# Reshaping a minibinder against a Flavobacterium leucine-rich repeat protein

The surface this binder covers is a patch of loops on a leucine-rich repeat protein from Flavobacterium. Asparagines and serines offer hydrogen bonds, tyrosines offer broad rings to lean on, and a leucine lies toward one end. The binder, 67 residues long, meets the patch with two helices.

Target sequence: MGLRKTIFGRQKVKSNTFIGGVASTLNTPALIASKLGLNASQIKNFTVVGNDIHFSINVSYQIPSNAFNGNNNITYYNDSEGYVNSIGTRSFYSCISITSVKFDNATSIFDSAFYNCTSITSYSFPKVTTIDSHIYILHKEHLEAIPPYCSIAH

Starting binder sequence: KEKEEKKLKKQIRKLQKQENKLVQKVNKLYDKGKLSEAEAKKKRGKLFDYFFPKIHKLVRKLEKVRQ

Structure prediction before any mutation:
Amino acid sequence: MGLRKTIFGRQKVKSNTFIGGVASTLNTPALIASKLGLNASQIKNFTVVGNDIHFSINVSYQIPSNAFNGNNNITYYNDSEGYVNSIGTRSFYSCISITSVKFDNATSIFDSAFYNCTSITSYSFPKVTTIDSHIYILHKEHLEAIPPYCSIAH
Amino acid sequence: KEKEEKKLKKQIRKLQKQENKLVQKVNKLYDKGKLSEAEAKKKRGKLFDYFFPKIHKLVRKLEKVRQ
């Protein structure tokens, strides 16, 4: 992942956001910015790599409610430098192809964010302290709490 | 205890698969231009409203079995 910055130029501007499988529909800064509730100007170093998009962002943001709701194509979302602070209601509802999500600085996962994501095999939410209990019915193999205190919505 | 847990997981997985299949059908209609974005979102919302109470009930039962 980090090596792709050296492919397109001499400046070592490192991408920090990597989203798989969406390049057919989210292939410009404006399109992904609209999905994330951001301005296109906030999406830096945008590039398409195969079916994936890579870019940099330097502002904290929430993945908006319903952002990827029903998206059959998304395969992963990796926020490598922790700019996502929360994950919105049903934002990944029924994302049947998503296998991996990484949100190292997110503190909140809202109602049903990963509901029916039946292909997830890898996830990282090390700082989450607020979770709705509905998150765990999202993955058929992980019908269990993510971090120790997320078994029931508070 | 382990038998009941496996049974509940199987029931939950069956409902998840049914719901996801129907969501895929809505998405195909949207992709073909037969539904607007707003219509597709509304239909996916109705699917969530139909399946959520059924799956949630089973998840609550599973949580009790695991205690």

All structures here, and all verdicts on whether binding rises, falls or holds, come from computation rather than measurement. Each step alters the working design, the best one so far, and headings give binder positions.

At the outset, the binder's first helix hydrogen-bonds to target N116 through Q16, E19 and N20. Its second helix lays F48 and F52 against target Y115.

## E to K at position 19, R to P at position 66

This pair is predicted to weaken binding sharply, and no reliable complex emerges. Binder E19 hydrogen-bonds to target Y93, Y115 and N116, while binder R66 bonds to the backbone of target L143. Lysine cannot accept hydrogen bonds as glutamate does, and proline cannot donate them, so either substitution could be responsible.

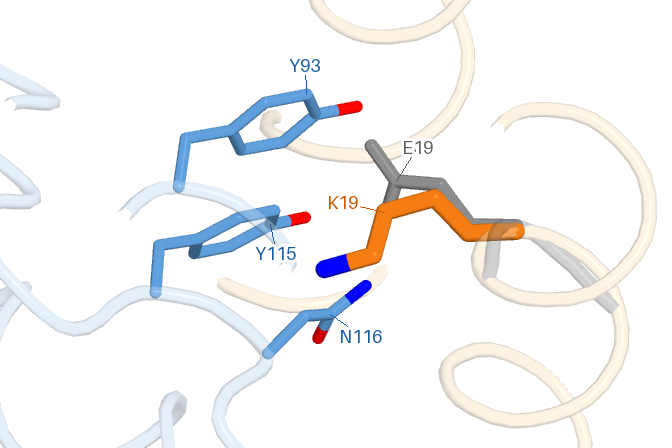
E to K at position 19, overlaid on the earlier pose near target Y93, Y115 and N116, with the old side chain gray, the new orange and target residues blue. Here and below, any dashes link polar atoms that lie close in one sampled model; the discussion ignores those that don't recur across predictions.

## Q to T at position 16, E to N at position 63

The variant is a far poorer predicted binder, with no dependable placement. Binder Q16 hydrogen-bonds to target N116 and rests against T118, whereas binder E63 has no lasting contact. Threonine may be too short to do glutamine's job.

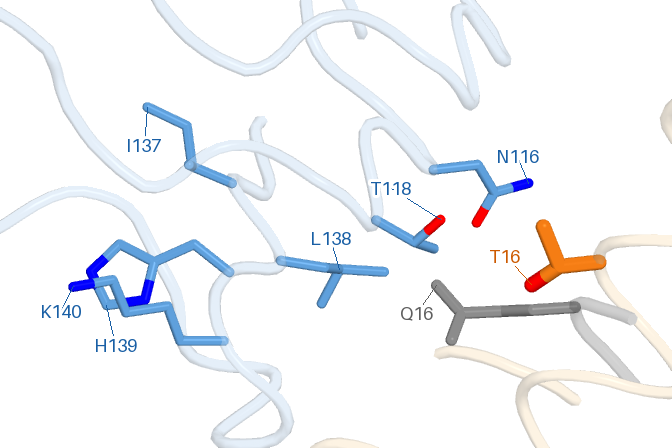
Q to T at position 16, with target N116, T118 and L138.

## E to Q at position 19, F to I at position 51

Together these are expected to reduce affinity greatly, leaving the pose uncertain. Glutamine keeps the length of binder E19 but loses its charge, which may matter for its hydrogen bonds. Binder F51 only grazes target Y115, though its replacement could also contribute.

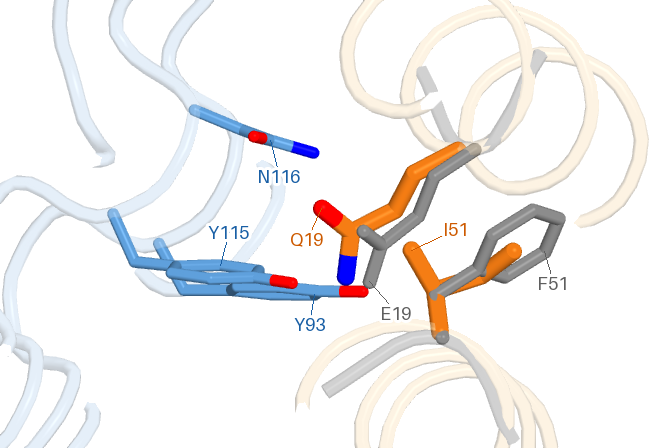
E to Q at position 19 and F to I at position 51, overlaid on the earlier pose near target Y93, Y115 and N116.

## E to D at position 19, F to Q at position 48, F to Y at position 52

Predicted binding falls steeply, and the model finds no convincing arrangement. Aspartate keeps the charge of binder E19 but shortens its reach. Binder F48 sits against target R90, Y93, S112 and Y115, and binder F52 against target Y115 and H134. With all these altered, the cause cannot be isolated.

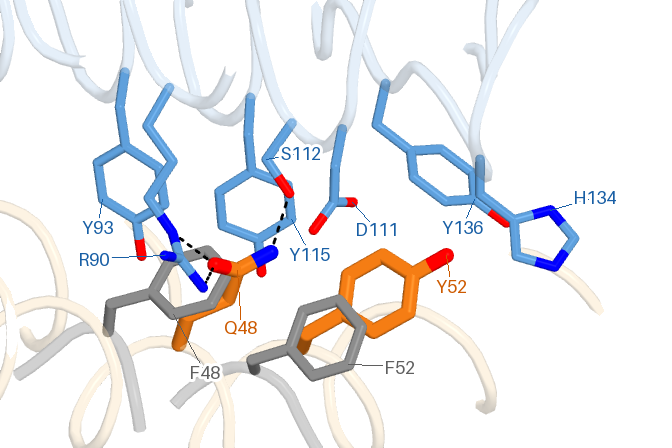
F to Q at position 48 and F to Y at position 52, with target R90, Y93, Y115 and H134.

## K to E at position 9, E to D at position 63

These substitutions are predicted to leave binding about the same. Binder K9 leans on target L143, while E9 instead hydrogen-bonds to target H142. Binder position 63 has no steady partner either way. This edge seems to tolerate a charge reversal, but the working design stays unchanged.

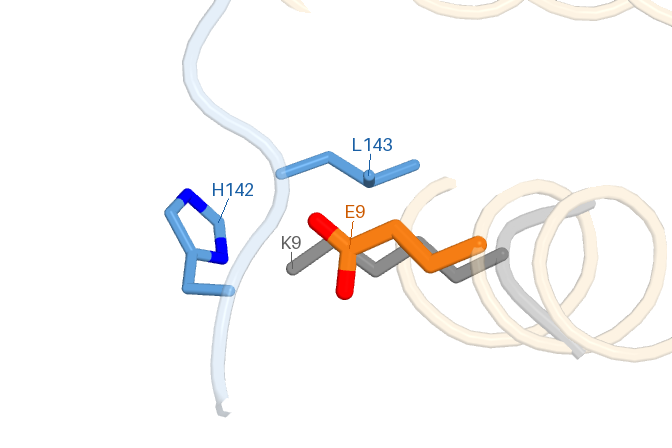
K to E at position 9, with target H142 and L143.

## K to I at position 9, N to P at position 27, F to T at position 52

The combination is predicted to diminish binding severely and yields no trustworthy pose. Binder N27 hydrogen-bonds to target N72 and the backbone of G70. Proline cannot supply those side-chain bonds and may kink the helix, while threonine offers target Y115 and H134 much less surface than binder F52.

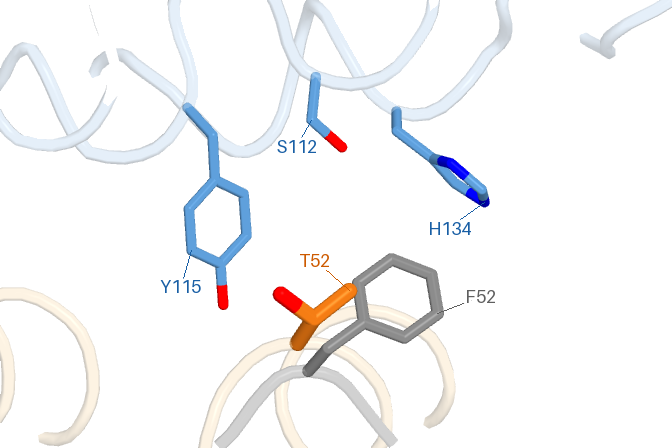
F to T at position 52, overlaid on the earlier pose near target S112, Y115 and H134.

## F to A at position 48, H to R at position 56

Affinity is expected to drop greatly, and the binder's placement becomes uncertain. Alanine removes the ring that fits among target R90, Y93, S112 and Y115. That seems the likelier cause, since binder H56 only brushes target H134.

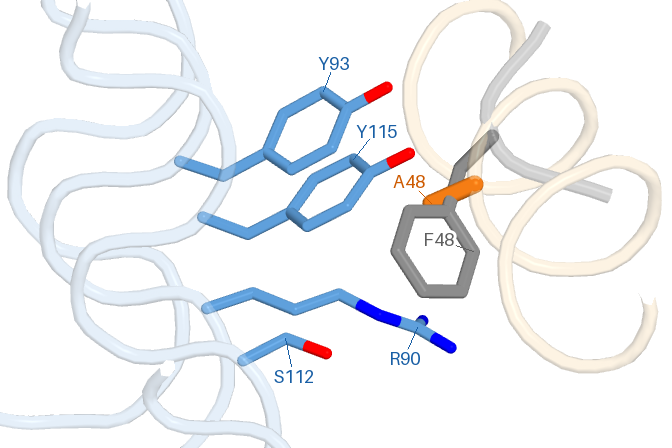
F to A at position 48, with target R90, Y93, S112 and Y115.

## Q to P at position 16, R to A at position 44, V to A at position 59

The result is a much poorer predicted binder without a settled pose. These substitutions remove the side chains that hydrogen-bond to target N116 (binder Q16) and target N69 (binder R44), and proline may also distort the first helix. Binder V59 has only glancing contact with target I137.

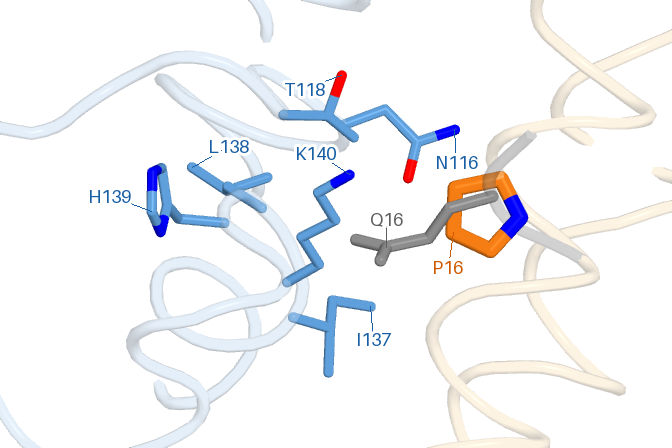
Q to P at position 16, overlaid on the earlier pose near target N116, T118 and L138.

## V to T at position 23, F to D at position 48, F to T at position 52

This set is predicted to weaken binding drastically, with no credible complex. Binder V23 nestles against target Y93 and S94, beside the surface covered by binder F48 and F52. Making all of them polar probably sacrifices hydrophobic packing on the target's tyrosines.

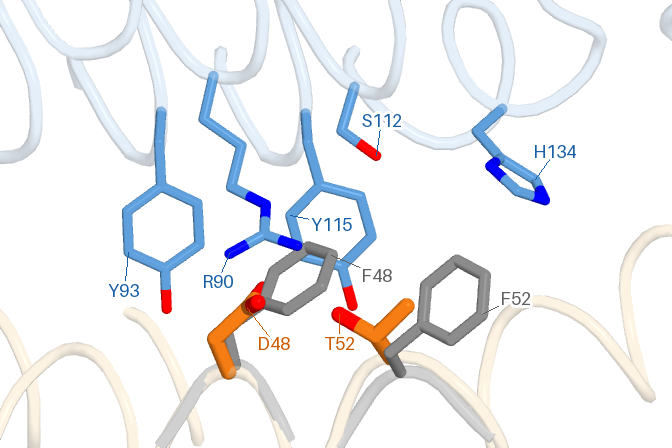
F to D at position 48 and F to T at position 52, overlaid on the earlier pose near target Y93, Y115 and H134.

## R to K at position 13, L to I at position 47, I to A at position 55

Though mild in appearance, these substitutions are expected to reduce affinity greatly. Binder position 13 loses a faint contact with target K140, and position 47 still skims target Y93. Binder position 55 keeps its light touch on target Y115 but leaves N116 and I137. Such small contact changes do not explain the loss.

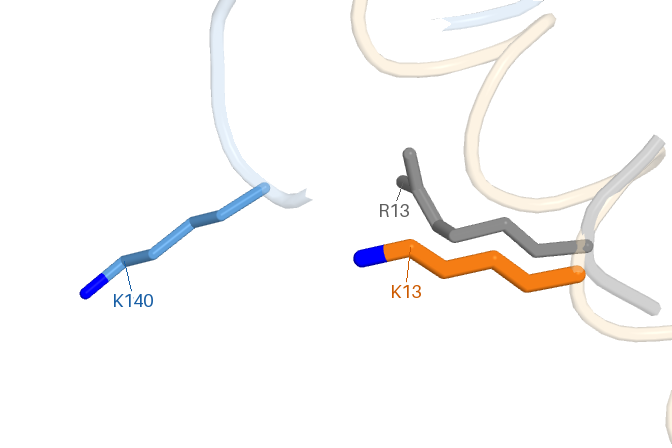
R to K at position 13, with target K140.

## Q to D at position 16, F to I at position 48, I to M at position 55

Binding is predicted to diminish sharply, and no clear pose remains. Aspartate is shorter than binder Q16 and lacks its donor group for target N116. Isoleucine is hydrophobic like binder F48, but has no flat face for the target's tyrosines. The methionine's share is unknown.

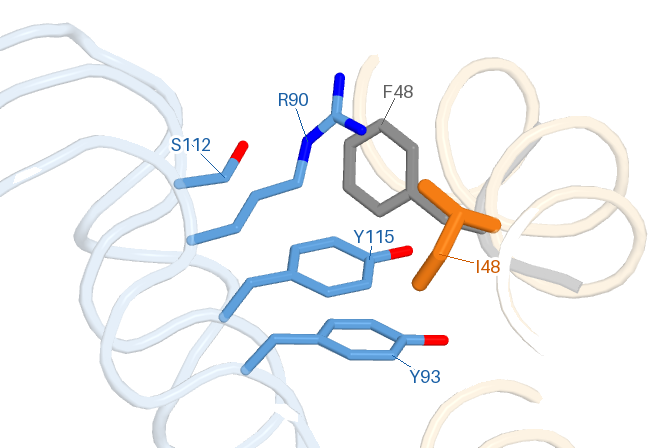
F to I at position 48, overlaid on the earlier pose near target R90, Y93, S112 and Y115.

## F to M at position 48, V to Q at position 59

The pair makes a far poorer predicted binder. Yet binder M48 touches the same target residues as phenylalanine, and binder R44 gains contact with target Y93. Binder Q59 loses the slight contact with target I137, and binder K9 leaves target L143. The contacts explain little, though a flexible chain may fill site 48 less well than a ring.

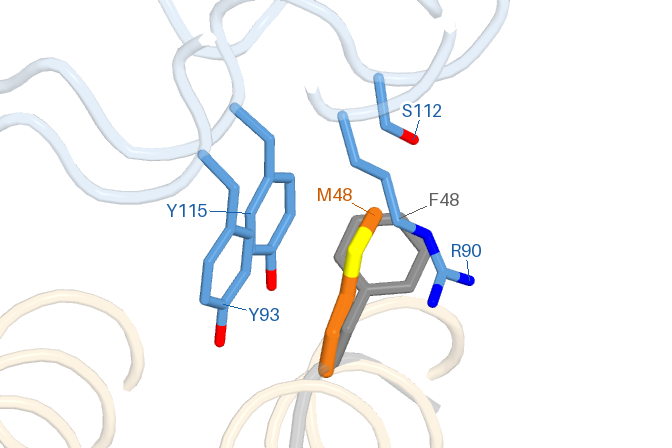
F to M at position 48, with target R90, Y93, S112 and Y115.

## F to Q at position 48, H to M at position 56

These are predicted to weaken binding greatly. Binder Q48 hydrogen-bonds to target R90 and S112 and still meets Y93 and Y115, while binder M56 rests on target Y136. However, binder E19, N20 and V23 lose contacts with target Y93, N116 and S94, respectively. The new bonds apparently cannot offset the missing ring and a loosened first helix.

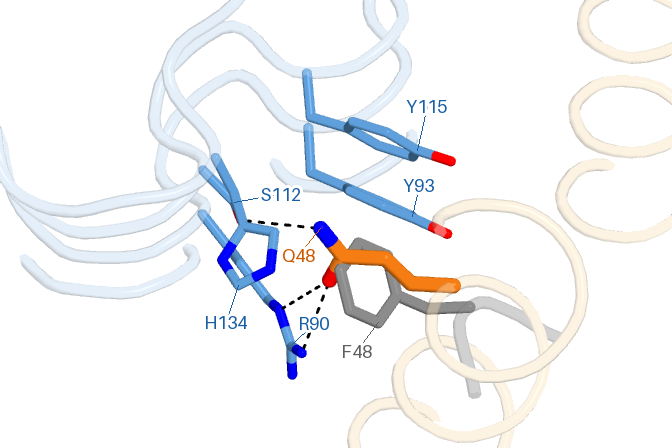
F to Q at position 48, with target R90, Y93, S112 and Y115.

## K to L at position 9, F to D at position 48, E to V at position 63

Expected affinity falls heavily, with no reliable placement. Binder positions 9 and 63 tolerated other substitutions earlier, so suspicion falls on D48. Aspartate might pair with target R90, but cannot cover Y93 and Y115 as a ring does.

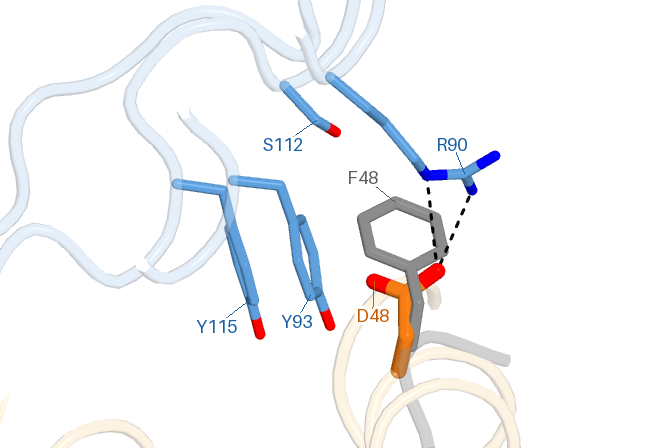
F to D at position 48, with target R90, Y93, S112 and Y115.

## F to Y at position 48, H to E at position 56

This pair is predicted to boost binding. Binder Y48 retains phenylalanine's packing and adds a hydrogen bond to target S112, while binder E56 has no steady partner. Binder R66 gains a salt bridge to target E144, and binder K9 leaves target L143. A ring with a polar tip plausibly suits this site, though neither substitution is tested alone. Both enter the working design.

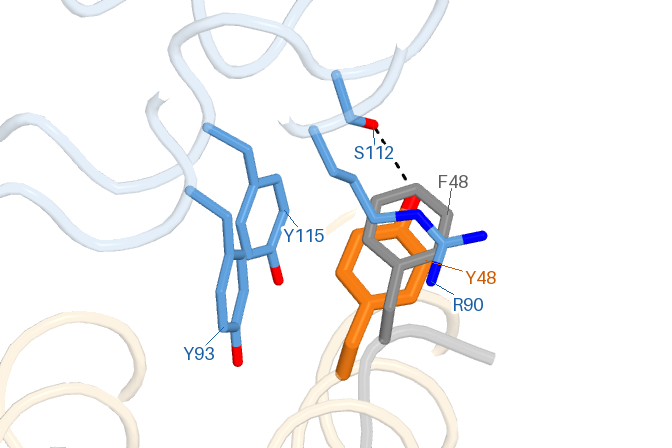
F to Y at position 48, with target R90, Y93, S112 and Y115.

## V to N at position 23, L to F at position 47

Relative to the new working design, this variant is expected to reduce affinity. Binder N23 hydrogen-bonds to target Y93 and S94, and binder F47 only grazes Y93. The pose shifts, with binder E56 gaining a bond to target H134 and binder N20 losing one to target N116. Valine's compact packing may hold the helix in better register, and both substitutions are dropped.

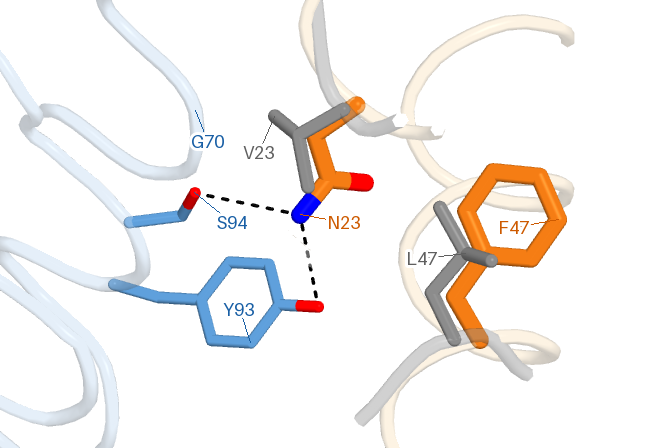
V to N at position 23 and L to F at position 47, with target G70, Y93 and S94.

## N to T at position 27, K to Q at position 41, G to D at position 45

These substitutions are predicted to strengthen binding and join the working design. Binder T27 keeps the bond to the backbone of target G70 and now rests against N72 instead of hydrogen-bonding to it. Previously unengaged binder positions find partners: Q41 meets target N66 and N69, and D45 forms a salt bridge with target R90.

Elsewhere, binder K9 regains target L143, and binder N20 and Q24 add bonds to target T118 and N72. Binder E19 loses target Y115, and binder R66 loses its salt bridge. The wider footprint may explain the gain, but no single substitution can claim it.

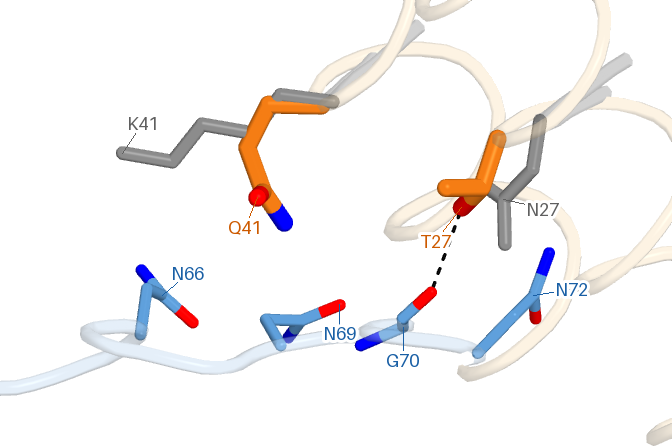
N to T at position 27 and K to Q at position 41, with target N66, N69, G70 and N72.

## The final design

The best design carries T27, Q41, D45, Y48 and E56. It is a far better predicted binder than the start, with a confidently modelled interface.

Final binder sequence: KEKEEKKLKKQIRKLQKQENKLVQKVTKLYDKGKLSEAEAQKKRDKLYDYFFPKIEKLVRKLEKVRQ

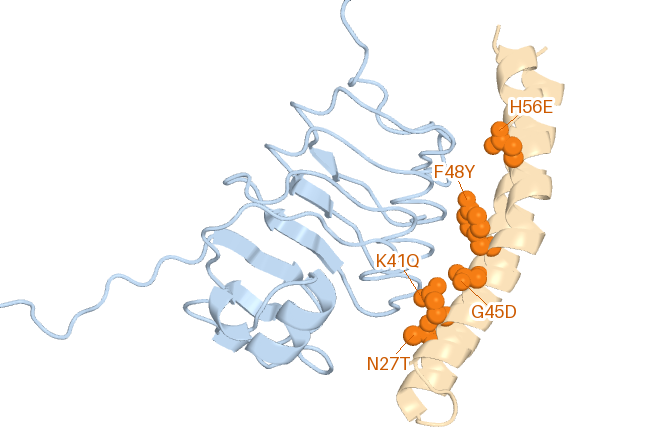
The final complex, with the target pale blue, the binder pale orange and side chains that differ from the start as orange spheres.

## What this target wants

The predictions favor an aromatic ring at binder position 48, among target R90, Y93, S112 and Y115, with tyrosine adding a bond to S112. Binder F52 and V23 supply neighboring hydrophobic packing. Around target N116, the predictions favor keeping the polar side chains of binder Q16, E19 and N20.

Toward the edges, the favored design places an acid at binder position 45 against target R90, and polar T27, Q41 and R44 along the target's asparagine-rich loop. Binder I12 and L62 cover target L143.

The predictions disfavor nonaromatic residues at binder position 48, shorter side chains at 16, replacing the glutamate at 19, prolines in the helices, and trading packing for extra hydrogen bonds. Because substitutions always come in groups, these preferences remain inferences.